# Tuning a nanobody against an ACT domain protein

The target is an ACT domain-containing protein from an unclassified Phenylobacterium, and the sequence here may cover just one domain. The site is mainly a surface of β-strands, bordered by loops and part of a helix. The binder is a 115-residue nanobody, numbered sequentially along its chain.

Target sequence: MADGVLPPAGPARRTFLIEAHPRGDAVLRVLGPFAVQGADIVTIESEQTPARTSIRIEAAGLDAGVAQQLARRLRALPVVIGVGLGWRALA

Starting nanobody: QVQLVESGGGLVQAGGSLRLSCAASGFTVSTAFMAWYRQAPGKEREWVAAIQPDDGSTKYADSVKGRFTISRDNAKNTVYLQMNSLKPEDTAVYYCYVLVFGYYWGQGTQVTVSA

Folding the sequences together gives this model.
């Protein structure tokens, strides 16, 4: 466990770490589920290499269950290799 | 400190099997996205297999489906790649990869499949 602190259950800023195939449209495809959820996206960062596209999205106001459901929807996208769900309740 | 140590590579004849291991430290494998990538001589590094955090669901590149299996042993904090029915085109350096508040690569293990 990277931190010994349980993630907050209620609305919080959640970080989605997304590994995707190295396609030019990966960021666009990944944003779809956030839009469907109506997520309040705070930051989007991406880096593309020949091996992969790494995308970091922070969204505010998501409770734990919603964040987990969103992560599952992202993992189901064909362009997505996997999703880590990070969280920081502090700053 | 996050560390990934791959092992299990070697020379094998076509049709043979190898099991790669990735021993992890500095994080718990069940909480992280983990994957195997490979890079053949003169080619770009490419994704091979992945295992998701939590439920452990898996995904595979089309070129290895049905032949390779990714798994994890949470007690040993280790991820495996079982490679069956190996072909010469599977020859590559295989890298373990983790995404846990950052991305980290192992140093790689060579797999050579002779005809």
């Amino acid at each position: 466990m990277a931190d010994g602190v349980l993630p907050p259950a209620g609305p919080a800023r959640r970080t989605f770490l997304i590994e995707a195939h190295p396609r030019g449209d990966a960021v666009l495809r990944v944003l779809g589920p956030f839009a469907v959820q109506g997520a309040d996206i705070v930051t989007i960062e991406s880096e593309q290499t020949p091996a992969r596209t790494s995308i970091r999205i922070e969204a505010a106001g998501l409770d734990a269950g919603v964040a987990q459901q969103l992560a599952r929807r992202l993992r189901a996208l064909p362009v997505v290799i996997g999703v880590g769900l990070g969280w920081r309740a502090l700053a | 400190q996050v560390q990934l140590v791959e092992s299990g590579g070697g020379l094998v004849q076509a049709g043979g099997s190898l099991r790669l291991s990735c021993a992890a430290s500095g994080f718990t494998v069940s909480t992280a996205f983990m994957a195997w990538y490979r890079q053949a001589p003169g080619k770009e590094r490419e994704w091979v297999a992945a295992i998701q955090p939590d439920d452990g669901s898996t995904k595979y590149a089309d070129s290895v489906k049905g032949r390779f299996t990714i798994s994890r042993d949470n007690a040993k904090n280790t991820v495996y790649l079982q490679m069956n029915s190996l072909k010469p085109e599977d020859t590559a350096v295989y890298y373990c990869y983790v995404l846990v508040f950052g991305y980290y690569w192992g140093q790689g293990t060579q797999v050579t499949v002779s005809a």

The structures and binding effects described here are a prediction model's estimates, not measurements. Every mutation is in the nanobody, and each variant is compared with the parent sequence, the best design up to that point.

## F33E, Y97R and F101M

Problem: What happens when F33E in CDR1 joins Y97R and F101M in CDR3?

Solution: The variant is predicted to bind worse, and no reliable pose emerges. In the parent, F33 rests against target E19, I81 and G82, Y97 hydrogen-bonds to target E19, and F101 touches target A2 and G86. Three aromatic rings go at once, so the cause cannot be singled out.

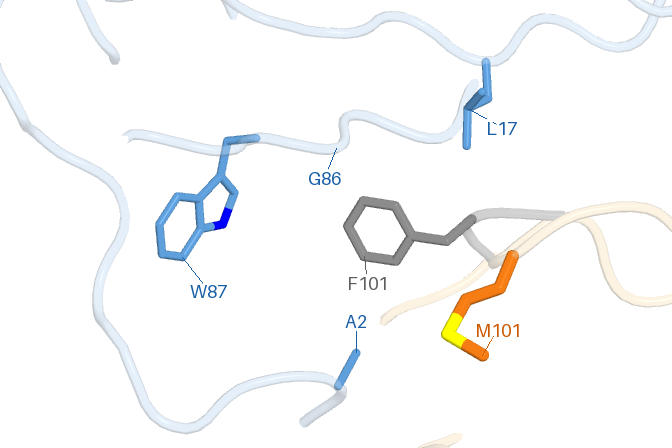
F101M laid onto the parent's pose near target A2, L17, G86 and W87, with the old side chain gray, the new one orange and target residues blue. Here and below, any dashes link polar atoms that lie close in one sampled model; the text goes by what most predictions agree on, which may be fewer bonds.

## Y97S

Problem: What does Y97S do in CDR3?

Solution: Predicted binding is about the same. Serine gives up the hydrogen bond to target E19 and only grazes E19 and R52. Binder Y37 now leans on E19, and Y103 bonds to the target's I18 backbone, which may compensate, although F101 leaves target G86. The parent stays.

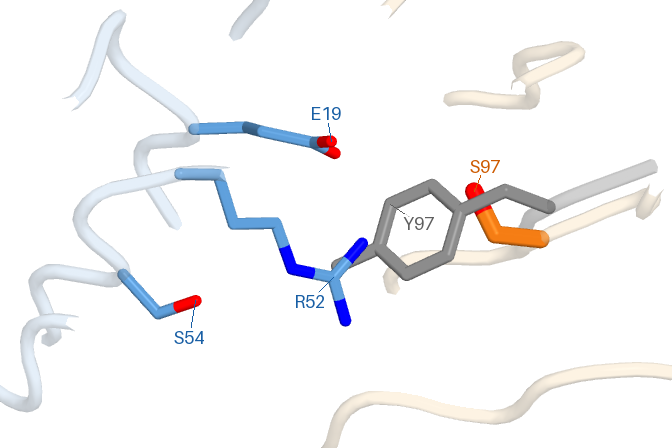
Y97S with target E19, R52 and S54.

## F101L

Problem: How does F101L, in CDR3, fare alone?

Solution: It comes out behind in the prediction. Phenylalanine lies against target A2 and G86, while the leucine variant has no trustworthy pose. Both residues are hydrophobic, so the ring's size or flat shape may matter.

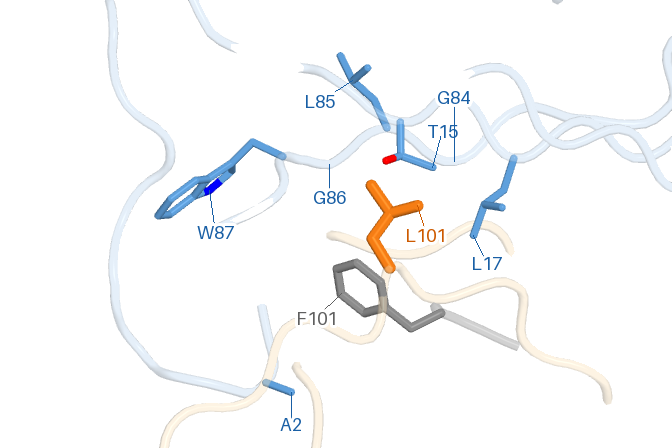
F101L with target A2, L17, G86 and W87.

## Y103V

Problem: What is the effect of Y103V in CDR3?

Solution: The prediction shows little change in binding. Tyrosine hydrogen-bonds to target E47 and lies against target R52, whereas valine just brushes R52 and S54. That hydrogen bond appears dispensable, but with no gain, Y103 stays.

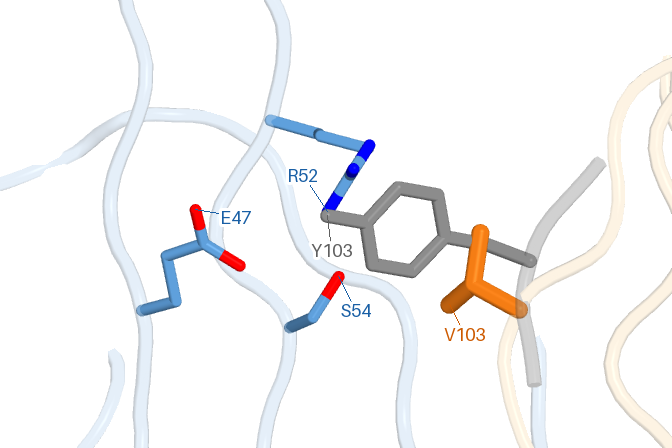
Y103V with target E47, R52 and S54.

## F33M, Q52Y and K59R

Problem: What about F33M together with Q52Y and K59R in CDR2?

Solution: This set is predicted to impair binding, and its placement is uncertain. In the parent, Q52 hydrogen-bonds to the target backbone at I81 and V83, and K59 does so at R75 and V80. Bulkier replacements may disturb that geometry, though F33M could also be responsible.

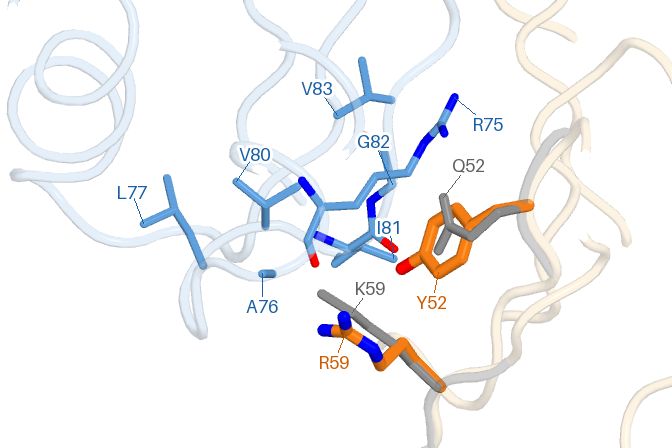
Q52Y and K59R laid onto the parent's pose near target R75, V80, I81 and V83.

## F33R

Problem: What does F33R do in CDR1?

Solution: The arginine variant is predicted to bind worse and lacks a dependable pose. A positive charge might seem a good partner for target E19, but F33 also covers target I81 and G82. That largely nonpolar patch is plausibly a poor home for a long, charged side chain.

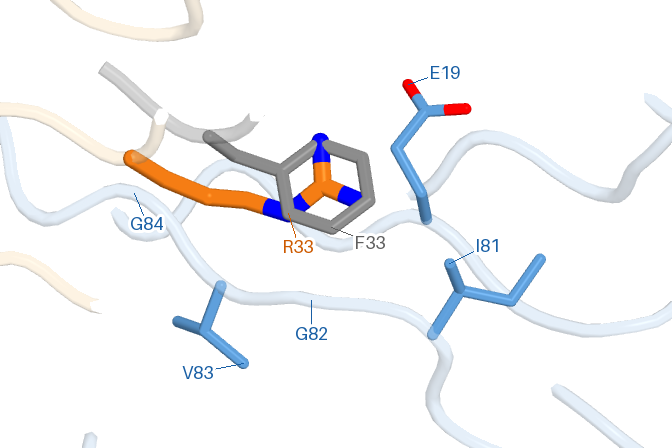
F33R with target E19, I81 and G82.

## Q52L

Problem: How does Q52L in CDR2 compare with the parent?

Solution: It falls behind in the prediction, with no clear binding arrangement. Glutamine rests against target R75 and bonds to the I81 and V83 backbone. Leucine is similar in size but has no amide, which suggests those hydrogen bonds help hold the nanobody in place.

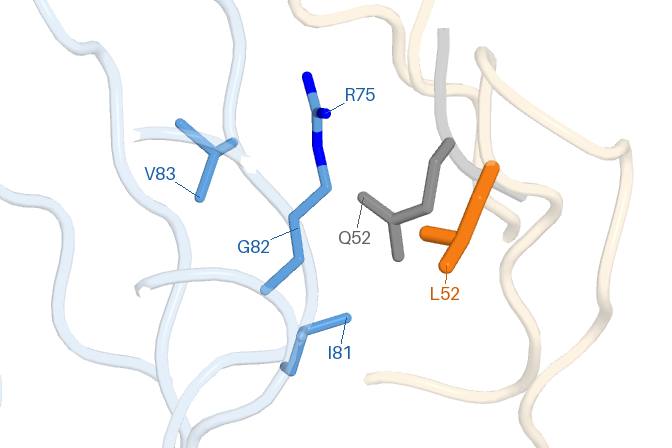
Q52L with target R75, I81 and V83.

## Q52A, F101Q and Y103D

Problem: What follows from combining Q52A in CDR2 with F101Q and Y103D in CDR3?

Solution: Binding is predicted to suffer, and the pose is unreliable. Alanine cannot make Q52's bonds to the target backbone, and the rings that meet target A2, G86 and R52 are gone. This agrees with Q52L and F101L but isolates no single mutation.

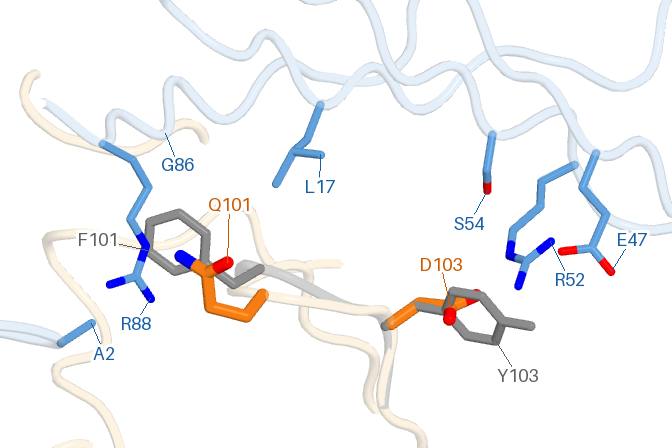
F101Q and Y103D laid onto the parent's pose near target A2, E47, R52 and G86.

## F33H, Q52D and P53E

Problem: How do F33H in CDR1 and Q52D and P53E in CDR2 work together?

Solution: They come out behind in the prediction, without a convincing pose. Binder Q52 and P53 both touch target R75, so acids might seem suitable. However, aspartate lacks glutamine's reach and hydrogen-bond donor, and histidine makes position 33 more polar. Any of the three could be the cause.

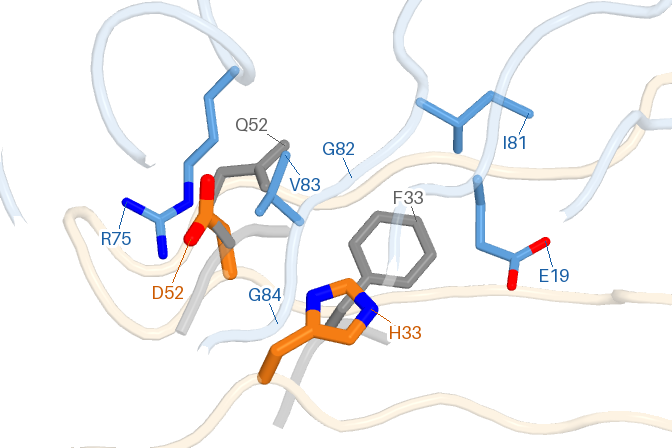
F33H and Q52D with target E19, R75, I81 and V83.

## F33I

Problem: What does F33I do in CDR1?

Solution: It is predicted to improve binding by a large margin. Isoleucine keeps the contacts with target E19 and G82 and trades I81 for V83. Binder A50 takes up target I81, P53 reaches target G84, and D55 forms a salt bridge with target R75, while F101 leaves G86.

A compact, branched hydrophobic residue may let CDR2 settle more snugly against the target. This variant becomes the parent sequence.

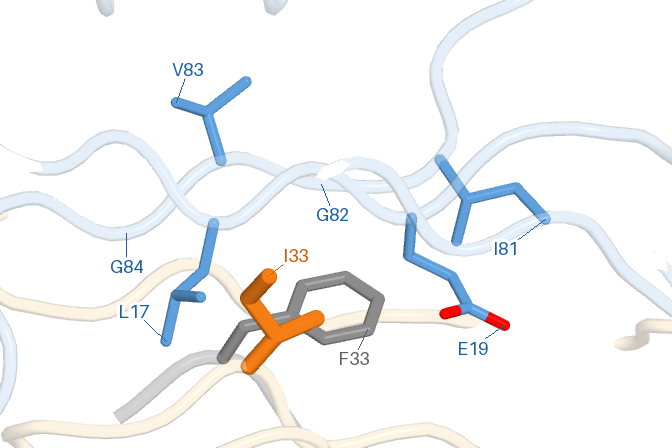
F33I with target E19, I81, G82 and V83.

## T31E, I33L and V100T

Problem: What happens with T31E and I33L in CDR1 plus V100T in CDR3?

Solution: The trio comes out ahead in the prediction. Position 31 has no lasting target contact before or after. L33 keeps target E19 and G82 but loses V83, and T100 skims target L17, as valine did, along with R56. Binder L99 gains target I18 and loses S54, and A50 leaves target I81.

These shifts do not clearly explain the gain or credit any one mutation. All three enter the parent sequence.

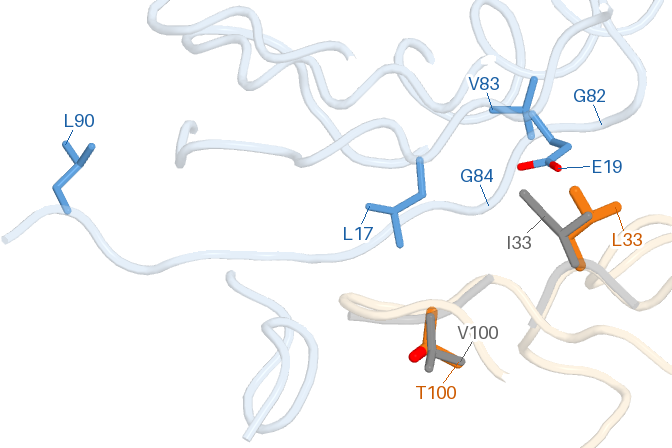
I33L and V100T with target L17, E19, G82 and V83.

## K59Y, L99V and Y103R

Problem: How does K59Y in CDR2 fare alongside L99V and Y103R in CDR3?

Solution: The variant is predicted to bind far worse and cannot be placed reliably. It removes the lysine that bonds to the target backbone at R75, L77 and V80, shortens the residue covering target L17, I18 and E19, and puts a positive charge where Y103 meets target R52. Each is a plausible cost.

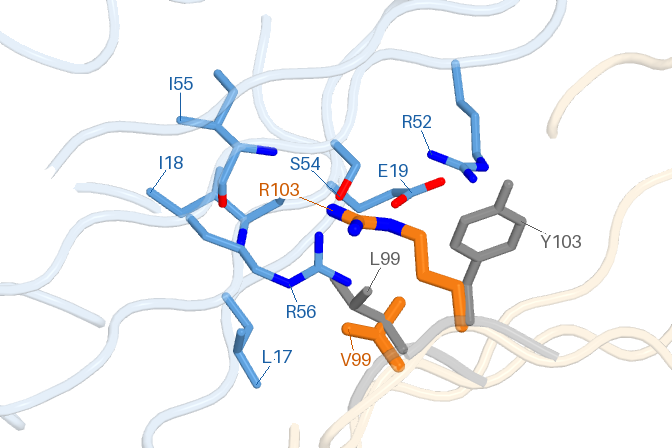
L99V and Y103R laid onto the parent's pose near target L17, I18, E19 and R52.

## Y97N

Problem: What does Y97N do in CDR3?

Solution: It is predicted to impair binding severely. In this parent, Y97 touches and hydrogen-bonds to both target E19 and R52, while asparagine holds no stable contact. Binder D54 also loses its salt bridge to target R75, and L99 leaves target I18.

Y97S was tolerated in the starting design, so the tyrosine may matter more in this background, or asparagine may fit especially badly.

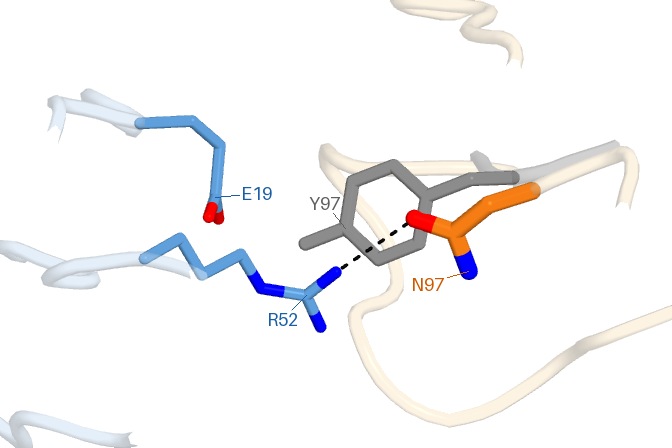
Y97N with target E19 and R52.

## D54Y

Problem: What is the effect of D54Y in CDR2?

Solution: The variant comes out behind in the prediction. Aspartate forms a salt bridge with target R75, and tyrosine finds no lasting partner. Losing the charge pair probably explains the drop.

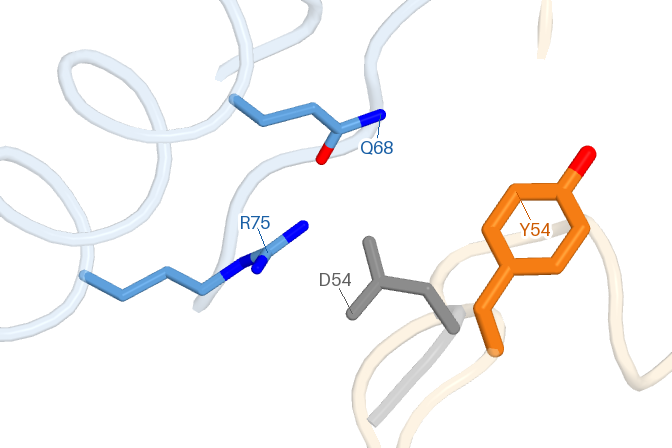
D54Y with target Q68 and R75.

## L99R

Problem: How does L99R fare in CDR3?

Solution: It is predicted to bind better. Like leucine, arginine lies against target L17 and E19, but its charged tip adds a salt bridge to E19, and it hydrogen-bonds to the target backbone at I18 and I55.

These gains seem to outweigh the losses: binder Y37 gives up its hydrogen bond to E19 and its contact with target R52, and Y97 no longer bonds to R52. L99R joins the parent sequence.

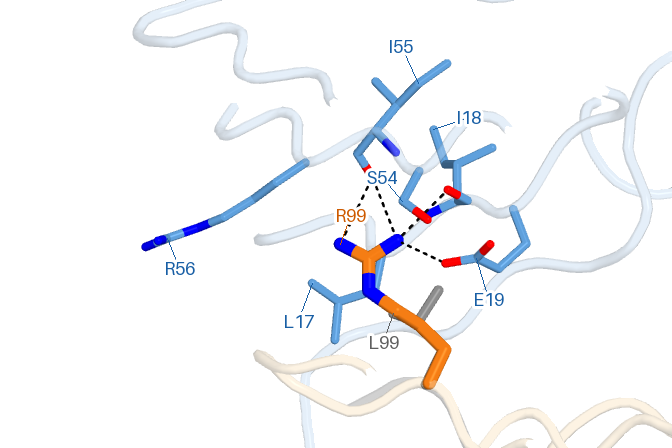
L99R with target L17, I18, E19 and I55.

## R99H

Problem: What does R99H do at the same position?

Solution: Histidine comes out far behind in the prediction. It still touches target L17 and hydrogen-bonds to E19, but the salt bridge and both backbone bonds disappear. Binder D55 loses its bridge to target R75, K59 its bond to L77, and F101 its contact with W87.

New contacts from binder Y37, P53 and K59 do not make up the difference. Histidine, shorter and mostly uncharged, seems unable to do arginine's job, so R99 stays.

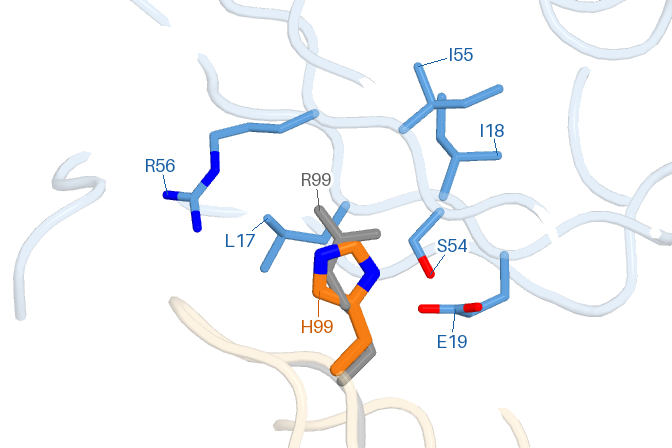
R99H with target L17, I18, E19 and I55.

## The final design

The best design carries T31E, F33L, L99R and V100T. It is predicted to bind far better than the starting nanobody, and its interface is modelled with confidence.

Final nanobody: QVQLVESGGGLVQAGGSLRLSCAASGFTVSEALMAWYRQAPGKEREWVAAIQPDDGSTKYADSVKGRFTISRDNAKNTVYLQMNSLKPEDTAVYYCYVRTFGYYWGQGTQVTVSA

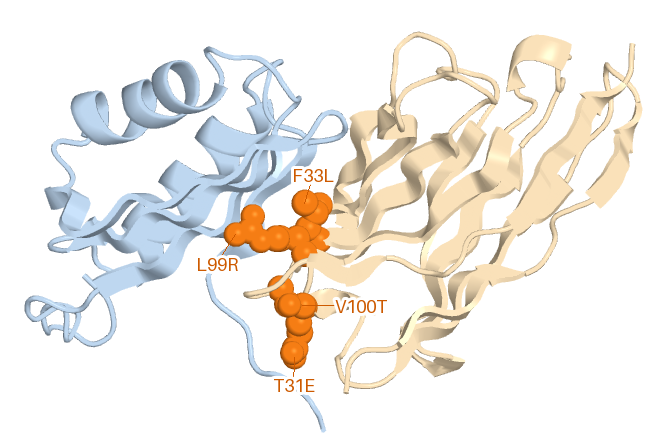
The final complex, with the target pale blue, the binder pale orange and side chains that differ from the start as orange spheres.

## What this target wants from a binder

Around target E19, the predictions favor a branched hydrophobic residue, isoleucine or leucine, at binder position 33, and arginine at 99 to pair with the charge and reach the target backbone. They also favor keeping Y97 against target E19 and R52, and the ring of F101, which ends up against target L17 and W87.

Around target R75, they favor a polar CDR2. Binder D54 and D55 supply salt bridges, while Q52 and K59 bond to the target backbone, although K59 is never mutated alone. Framework residues Y37, E44, R45 and W47 add contacts, and position 103 appears more forgiving, at least in the starting design.

The substitutions that the predictions disfavor on their own are arginine at 33, leucine at 52 or 101, tyrosine at 54, asparagine at 97 and histidine at 99.